User: A phenylalanine on a loop stands out in this mostly helical site on y4bC/y4pJ, an uncharacterized protein from Sinorhizobium fredii. How does an 84-residue minibinder meet it?

Target: MPNETKRERLRELGALNARPEAVRAPWFRESTFFDPLDLVQVKYEMLRHVQEDGVNKADAAALFGLSRPTYYQAEAAFERDGIAGLLPRTRGPKSAHKLTDEVMQLIEQNQHAGAPLQARSLAELLHSTLGISVHPRSIERAIARKKKR

Starting binder: SLIRLLIRFLIKHSGAKDPGSAEVIGFVRVLFLHVLLTSKEGKEEVKLSEETVEEIKKYLRKNFPKLKKKVEEIVEILEEAQKE

Predicted starting complex, target first:
């Protein structure tokens, strides 16, 4: 069974950075949250840095240990699919199914009787953030299982 | 739980068109993904340390100064999750 640490999960998703030492953005140094091993974080912060801080694209790519072609690929993927676009498309069906099952378990564990989550909104959130396709009926069934007593 | 609070935030703000909102909401999606990836087999949410929460608050306030209301809503979510 694979280790459940973030590093192993990133590897399964194809989102583990092979060159974390090349990330030179200051807020990634000695951070407890910003993780140079996490390619989604690295790419997102690179894109945000250009858009919000006005850094040119070549300088931003270099600051995050990436190439200018990688910048344009990430920009297009983000424009097309948001955060989900920053995950590799070539994930195997096994990895996608495992992530879906784990997310569904977390949803079941975090459901509150007095403030139900809308299944269609949650399905849309999972798709836009993780690239997971889950029919709202599956979410409804998972939520219904938690309502027993 | 932080996951539930983040889900509610993201659903509430999914249609926001304000300048800069997409970036703040994008960061919250990054945070949501981080929490999912650090959770053990999707069974229990791993709590963020106080050090990590303070680092995120500092980052948000520094990088989104024109979006104070949304930033403080996220800060409140982080603080509420710590009480649990």
């Amino acid at each position: 069974m694979p280790n459940e640490t973030k590093r192993e999960r990133l590897r399964e998703l194809g989102a583990l950075n092979a060159r974390p030492e090349a990330v030179r953005a200051p807020w990634f140094r000695e951070s407890t949250f910003f993780d140079p091993l996490d390619l989604v974080q690295v790419k997102y912060e690179m894109l945000r840095h250009v858009q919000e801080d006005g850094v040119n694209k070549a300088d931003a790519a270099a600051l995050f240990g990436l190439s200018r072609p990688t910048y344009y690929q990430a920009e297009a993927a983000f424009e097309r699919d948001g955060i989900a676009g920053l995950l590799p498309r070539t994930r195997g069906p096994k990895s996608a199914h495992k992530l879906t099952d784990e997310v569904m378990q977390l949803i079941e564990q975090n459901q509150h009787a007095g403030a139900p989550l809308q299944a269609r909104s949650l399905a849309e959130l999972l798709h836009s953030t993780l690239g997971i396709s889950v029919h709202p009926r599956s979410i409804e069934r998972a939520i219904a299982r938690k309502k027993k007593r | 739980s932080l996951i539930r609070l983040l889900i509610r935030f993201l659903i509430k703000h999914s249609g926001a068109k304000d300048p800069g909102s997409a970036e703040v909401i994008g960061f919250v999606r990054v945070l949501f993904l981080h929490v999912l990836l650090t959770s053990k087999e999707g069974k229990e949410e791993v709590k963020l340390s106080e050090e990590t929460v303070e680092e995120i608050k500092k980052y948000l306030r520094k990088n989104f100064p024109k979006l104070k209301k949304k930033v403080e809503e996220i800060v409140e979510i982080l603080e509420e999750a710590q009480k649990e």

Expert: No binder here has been made or tested; structures and binding outcomes alike are predictions. That residue, target Phe33, touches the binder's second and third helices. Helix 2 also crosses target Tyr44 and Ile83, while helix 1 lies along target Leu106, Leu117 and Leu125. The best design so far serves as the reference.

User: If we swap in Glu23Met/Gly26Ala/His34Tyr/Ser39Lys, does the binder hold on any differently?

Expert: Yes, it is predicted to hold better and becomes the reference. In helix 2, Met23 removes a negative charge near target Glu52 and lies against target Tyr44, Arg48 and Phe78. Ala26 nestles against target Tyr44, Phe78 and Ile83, where glycine made little contact. Tyr34 loses a hydrogen bond to target Lys6, and the Lys39 backbone gains one to target Arg9. Better nonpolar coverage plausibly helps, but no mutation is isolated.

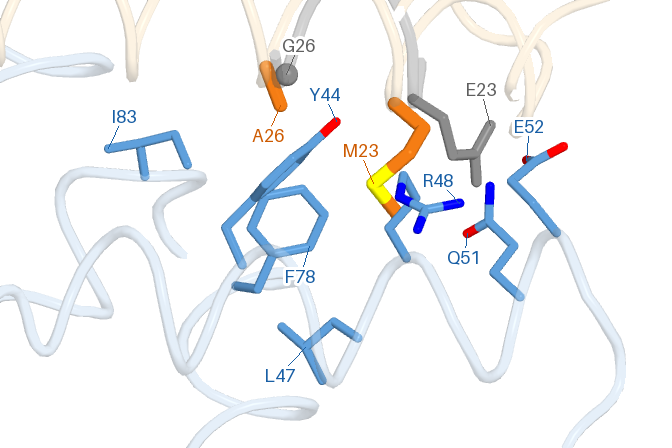
Glu23Met/Gly26Ala, with old side chains gray, new ones orange, and target residues including Tyr44, Phe78 and Ile83 blue. Each close-up shows one of several predicted models, with close polar atoms joined by dashes; some don't hold up in repeat predictions, and the text doesn't count them.

User: Is Ile11Tyr/Phe32Thr an improvement or a regression?

Expert: Neither; predicted binding is on par, and the reference stays. Tyr11 in helix 1 keeps target Leu117 and Ser121 but loses Leu122. The smaller Thr32 in helix 2 keeps target Thr129 but loses Leu125. These losses appear tolerable.

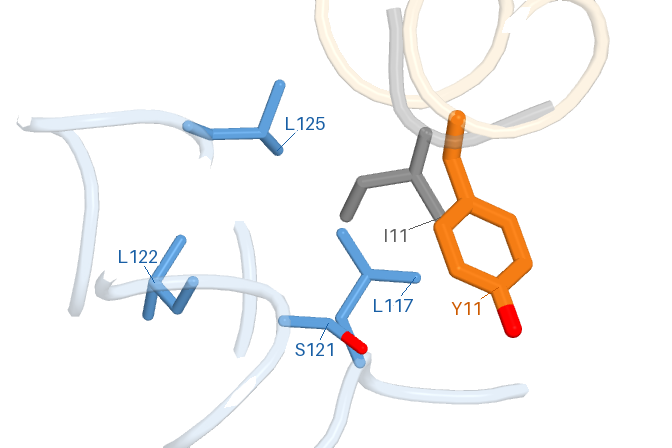
Ile11Tyr beside target Leu117, Ser121, Leu122 and Leu125.

User: True or false: with Arg4His/Ile11Thr/Arg29Ser/Val30Tyr, the binder no longer binds as well.

Expert: False; it is predicted to bind about as well, so the reference stands. His4 hydrogen-bonds to the target backbone at Ala113 and Ala115, and Tyr30 to target Asp38. Meanwhile, Thr11 gives up most of its contact and Ser29 loses hydrogen bonds to target Ser128 and Thr129. Gains and losses may cancel.

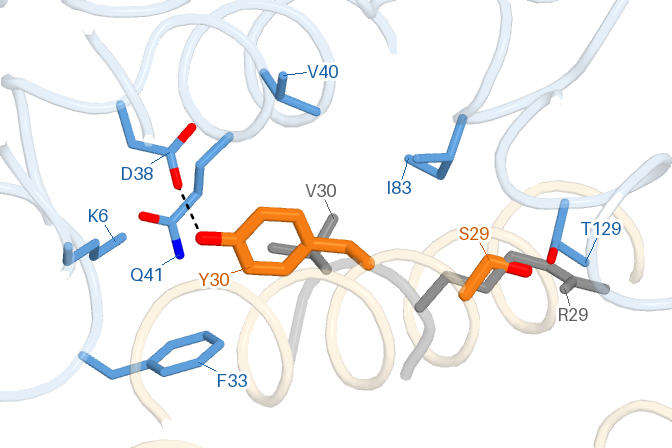
Val30Tyr/Arg29Ser with target Phe33, Asp38, Ile83 and Thr129.

User: Would Ala26Val/Leu37Glu/Ile56Phe hold the target more firmly?

Expert: No, far less firmly in the prediction, and the design is dropped. The binder sits differently: Val26 loses target Phe78, and Glu37 meets target Asn3, whereas leucine lay against Lys6, Arg9 and Leu10. Phe56 in helix 3 still touches target Phe33. Either added bulk or a charge replacing leucine could cause the shift.

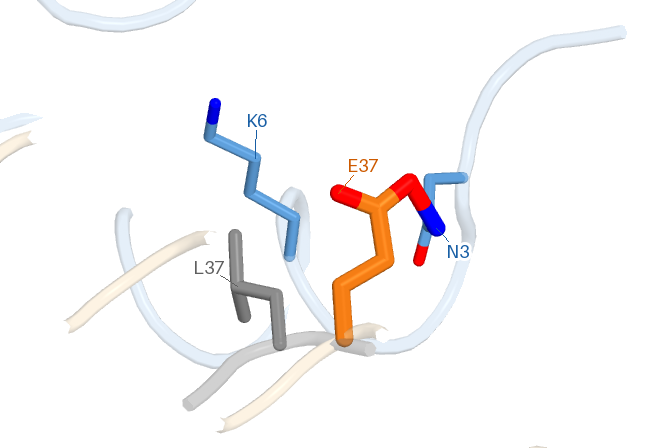
Leu37Glu near target Asn3 and Lys6, with the old binder laid onto the new pose.

User: Does swapping in Tyr34Asp/Thr52Asn change the hold?

Expert: Yes, the modelled hold is far weaker, so the reference stays. In an altered pose, Asp34 forms a salt bridge with target Lys6 but leaves Phe33. Asn52 in helix 3 loses both target Phe33 and the hydrogen bond to Thr32. An ion pair apparently cannot make up for loosening the grip on this loop.

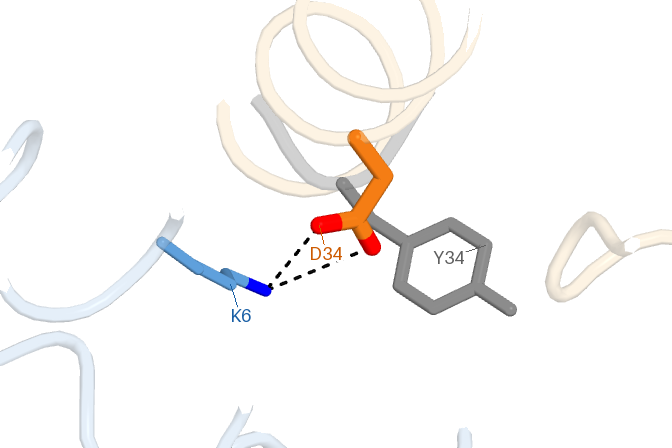
Tyr34Asp near target Lys6, with the old binder laid onto the new pose.

User: For binding, is Arg4Ile/Leu10Ile a step forward or back?

Expert: A slight predicted step forward, making this the reference. In helix 1, Ile4 trades target Ala113 for Ile107, a suitably nonpolar partner, while Ile10 stays on target Leu125. Binder Arg8 also gains a hydrogen bond to the target backbone at Ala113. Either mutation could be responsible.

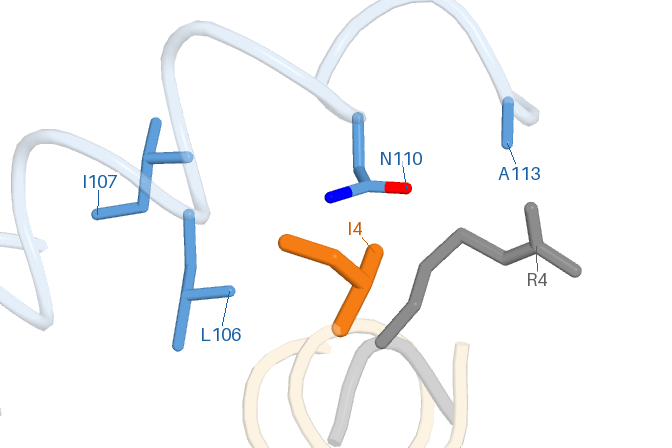
Arg4Ile among target Leu106, Ile107, Asn110 and Ala113.

User: True or false: Arg8Trp/Phe27Glu binds less well than the reference.

Expert: True; predicted binding is far worse, and the design is discarded. It cannot be placed reliably, so only the old contacts offer clues. Arg8 hydrogen-bonds to the target backbone at Ala113 and Ala115, and Phe27 in helix 2 rests against target Phe33 and Tyr44. Tryptophan is a poorer hydrogen-bond donor, and glutamate probably suits those aromatic neighbours badly.

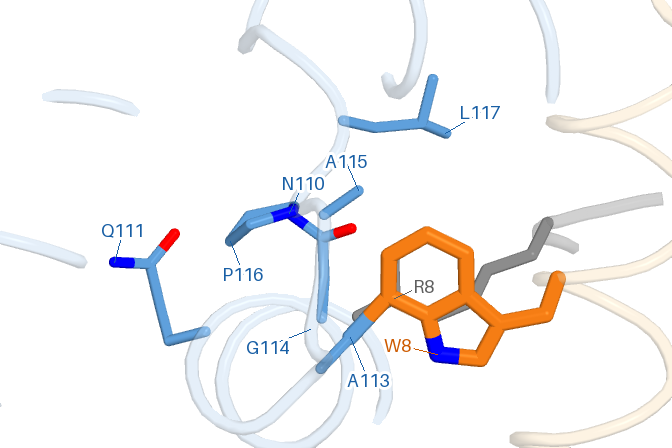
Arg8Trp beside target Ala113, Gly114, Ala115 and Leu117.

User: With Leu36Trp/Thr52His, would the grip be firmer?

Expert: No, it is expected to be slightly looser, and the reference remains. Trp36 in helix 2 leaves target Leu99 and Val103 for Glu102, Leu106 and Leu130. His52 stays on target Thr32 and Phe33. Leucine may fit its nonpolar patch better, though helix 1 contacts also shift.

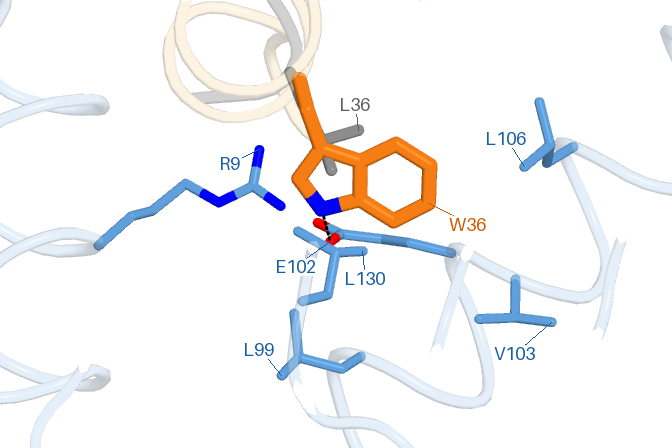
Leu36Trp with target Leu99, Glu102, Val103 and Leu106.

User: If we introduce Thr38Tyr/Asn63Tyr, does the binder hold differently?

Expert: Not really; computed binding is similar, and neither is kept. Tyr38, ending helix 2, adds hydrogen bonds to target Lys6 and Asp35. Tyr63, ending helix 3, reaches target Asp53 but loses a hydrogen bond to Arg48. The larger rings bring no evident net benefit.

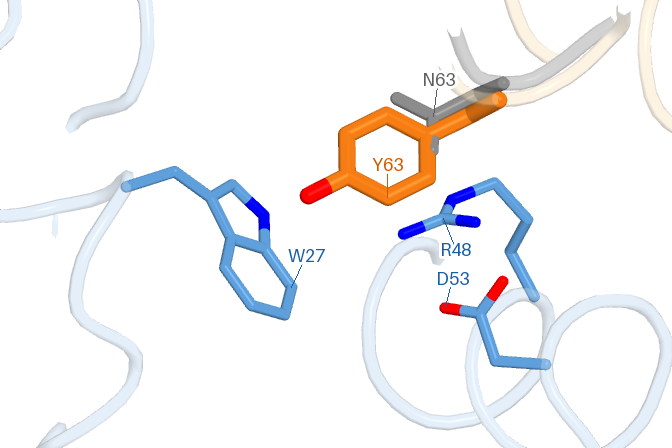
Asn63Tyr near target Trp27, Arg48 and Asp53.

User: Does Ile7Met/Val24Leu/Arg29Gln improve on the reference or fall behind?

Expert: It improves predicted binding slightly and becomes the reference. Flexible Met7 exchanges target Leu117 for Ile107 while keeping Leu125. Gln29 in helix 2 hydrogen-bonds to target Ser128 as well as Thr129, its amide suiting these polar neighbours. Leu24 makes no lasting target contact. Their individual contributions are unresolved.

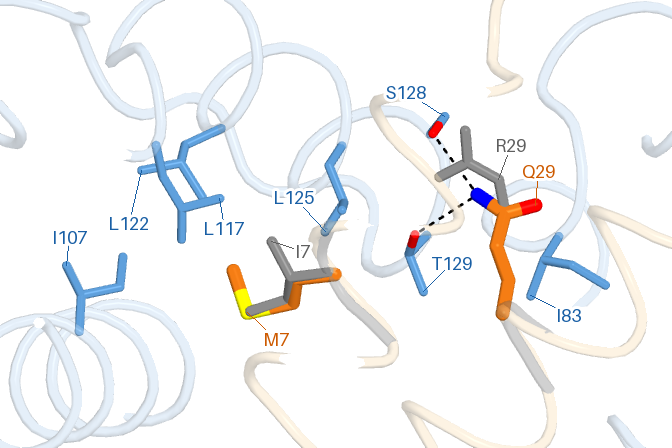
Arg29Gln/Ile7Met with target Ile107, Leu125, Ser128 and Thr129.

User: True or false: Val30Trp/Tyr59Val weakens binding.

Expert: True, as predicted here, so both are dropped. Trp30 leaves target Tyr44 and Ile83 for Phe33, Asp38, Val40 and Gln41. Val59 in helix 3 cannot make tyrosine's hydrogen bonds to target Glu45 and Arg48. An earlier design tolerates bulky Tyr30, which casts suspicion on Val59 without proving it.

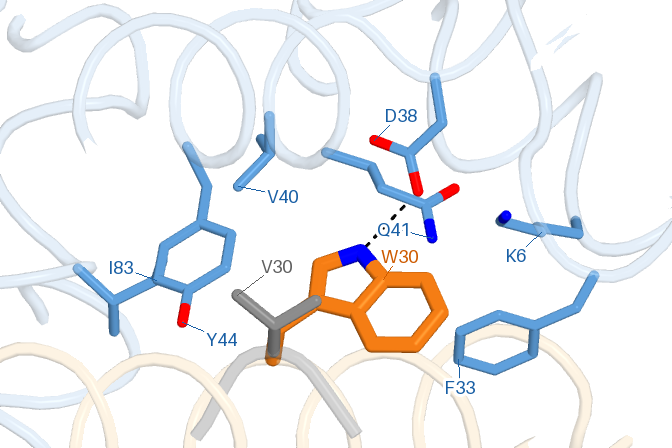
Val30Trp among target Phe33, Asp38, Tyr44 and Ile83.

User: Would Ala26Tyr/Leu37Glu/Thr52Phe give a firmer hold?

Expert: No, a far weaker one is predicted, and the reference stands. Tyr26 keeps alanine's partners, Glu37 forms a salt bridge with target Arg9 but loses Leu10, and Phe52 forfeits the hydrogen bond to target Thr32. Both designs pairing Glu37 with a larger residue 26 fare badly, so crowding and charge remain inseparable suspects.

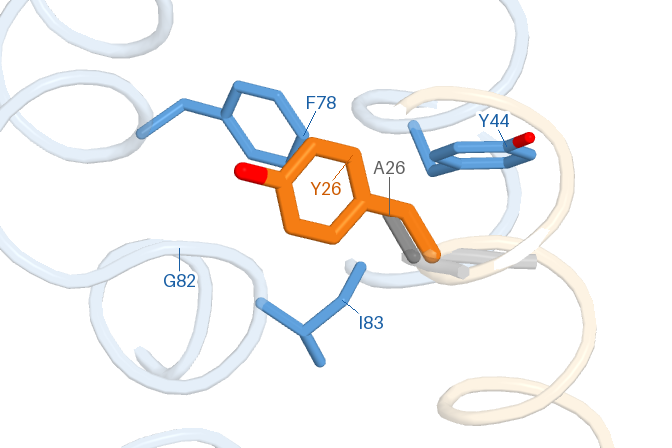
Ala26Tyr beside target Tyr44, Phe78, Gly82 and Ile83.

User: Does swapping in Lys40Glu/Asn63Ser make any difference?

Expert: Not really; the predicted hold is similar, and the reference is unchanged. Binder loop residue 40 only grazes the target with either charge. The shorter Ser63 loses the hydrogen bond to target Arg48, which seems dispensable.

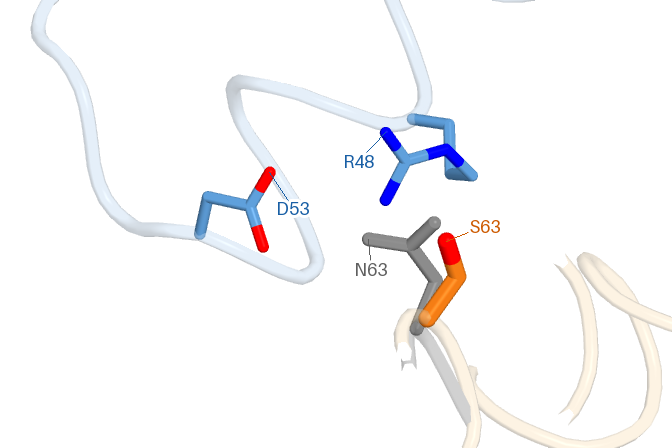
Asn63Ser near target Arg48 and Asp53.

User: Is Tyr34His/Lys83Arg a gain or a loss?

Expert: Neither; modelled binding is on par, and the reference stays. His34 keeps a ring against target Lys6 and Phe33 and regains its hydrogen bond to that lysine. Binder Arg83 in helix 4 has no persistent target contact. Either ring seems adequate at position 34.

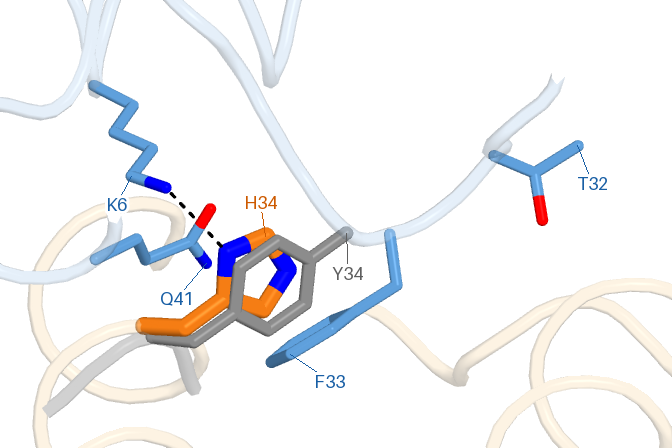
Tyr34His with target Lys6, Thr32, Phe33 and Gln41.

User: True or false: with Pro19Tyr/Tyr34Val, the binder falls short of the reference.

Expert: False; predicted binding is comparable, though neither is carried forward. Tyr19, early in helix 2, rests against target Gln51 in place of a backbone hydrogen bond. Val34 loses target Lys6 but keeps Phe33. Set beside Asp34, this suggests that covering the phenylalanine matters more than reaching the lysine.

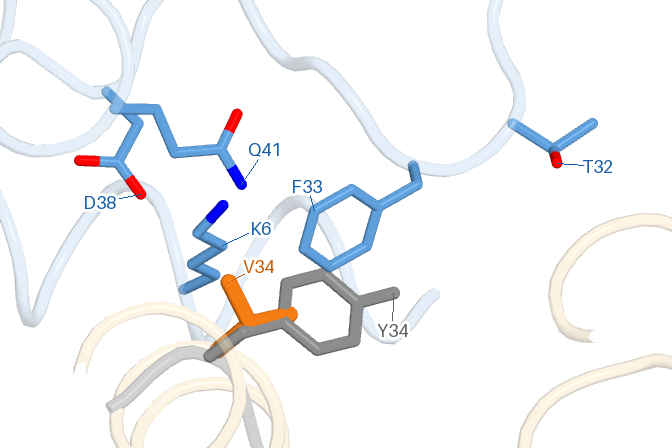
Tyr34Val with target Lys6, Thr32, Phe33 and Asp38.

User: Would the binder hold more firmly with Ile3Leu/Asn63Ser?

Expert: Yes, slightly more firmly by prediction, and this becomes the reference. Leu3 stays on target Leu106, which binder Ile4 now also touches, and Met7 adds target Asn110 and Leu122. Ser63 again loses its hydrogen bond. Its earlier neutral showing beside Glu40 hints that the benefit comes from a snugger helix 1.

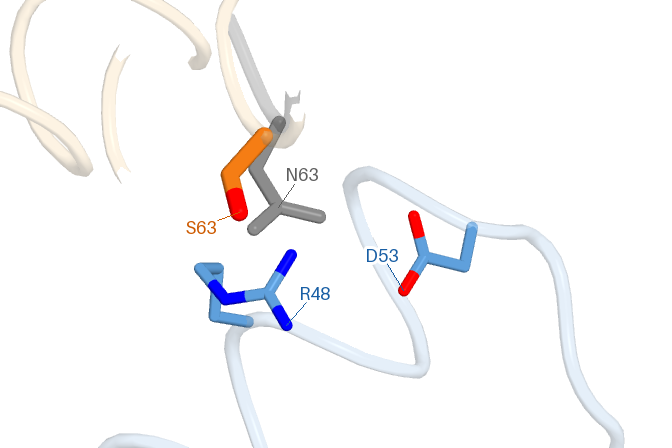
Asn63Ser beside target Arg48 and Asp53.

User: If we swap in Leu3Arg/Val30Asn/Lys39Glu, does the hold change?

Expert: Yes, it is predicted to weaken, so the reference stays. Arg3 still touches target Leu106, but polar Asn30 loses target Tyr44. Glu39 loses the backbone hydrogen bond to target Arg9 and sits near target Glu102. Lost nonpolar contact and charge repulsion may both contribute.

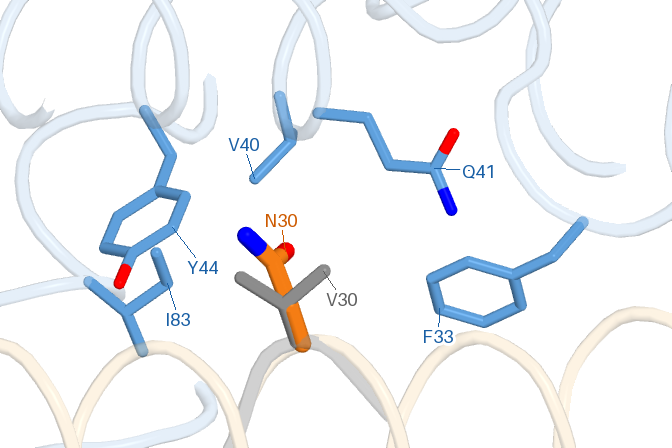
Val30Asn among target Phe33, Val40, Tyr44 and Ile83.

User: Which design comes out best overall?

Expert: The one carrying Ile3Leu/Arg4Ile/Ile7Met/Leu10Ile/Glu23Met/Val24Leu/Gly26Ala/Arg29Gln/His34Tyr/Ser39Lys/Asn63Ser. It is predicted to bind far better than the start, with a confidently modelled interface.

Final binder: SLLILLMRFIIKHSGAKDPGSAMLIAFVQVLFLYVLLTKKEGKEEVKLSEETVEEIKKYLRKSFPKLKKKVEEIVEILEEAQKE

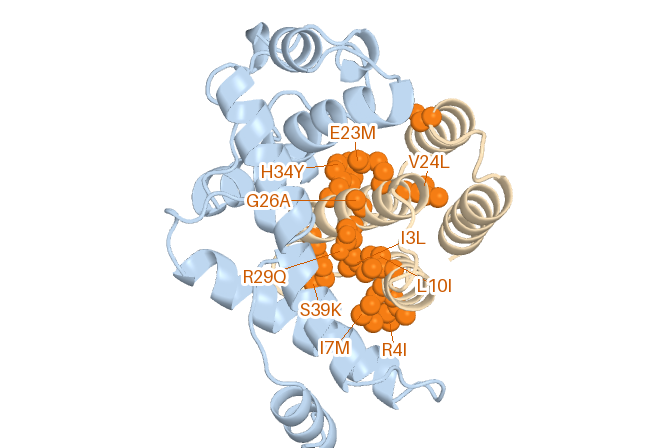
The final complex, with the target pale blue, the binder pale orange and mutated side chains as orange spheres.

User: What does this target want from a binder?

Expert: The predictions favor a largely nonpolar helix 2: long Met23, small Ala26 and compact Val30 on the patch formed by target Tyr44, Phe78 and Ile83, aromatic Phe27 against target Phe33, and leucines at 36 and 37. They also favor flexible or branched nonpolar side chains at binder positions 3, 4 and 7, near target Leu106, Ile107 and Leu125.

Around these, the favored design places hydrogen bonds: Arg8 to the target backbone at Ala115, Gln29 to target Ser128 and Thr129, Thr52 to target Thr32, and Tyr59 to target Glu45 and Arg48. Binder positions 11, 40 and 63 look permissive, and 34 accepts tyrosine, histidine or valine.

The predictions disfavor designs with acidic residues at binder positions 27, 34, 37 or 39, bulk at 26, asparagine at 30, or lost hydrogen bonds at 8, 52 or 59. Because these mutations come in groups, each warning is an inference.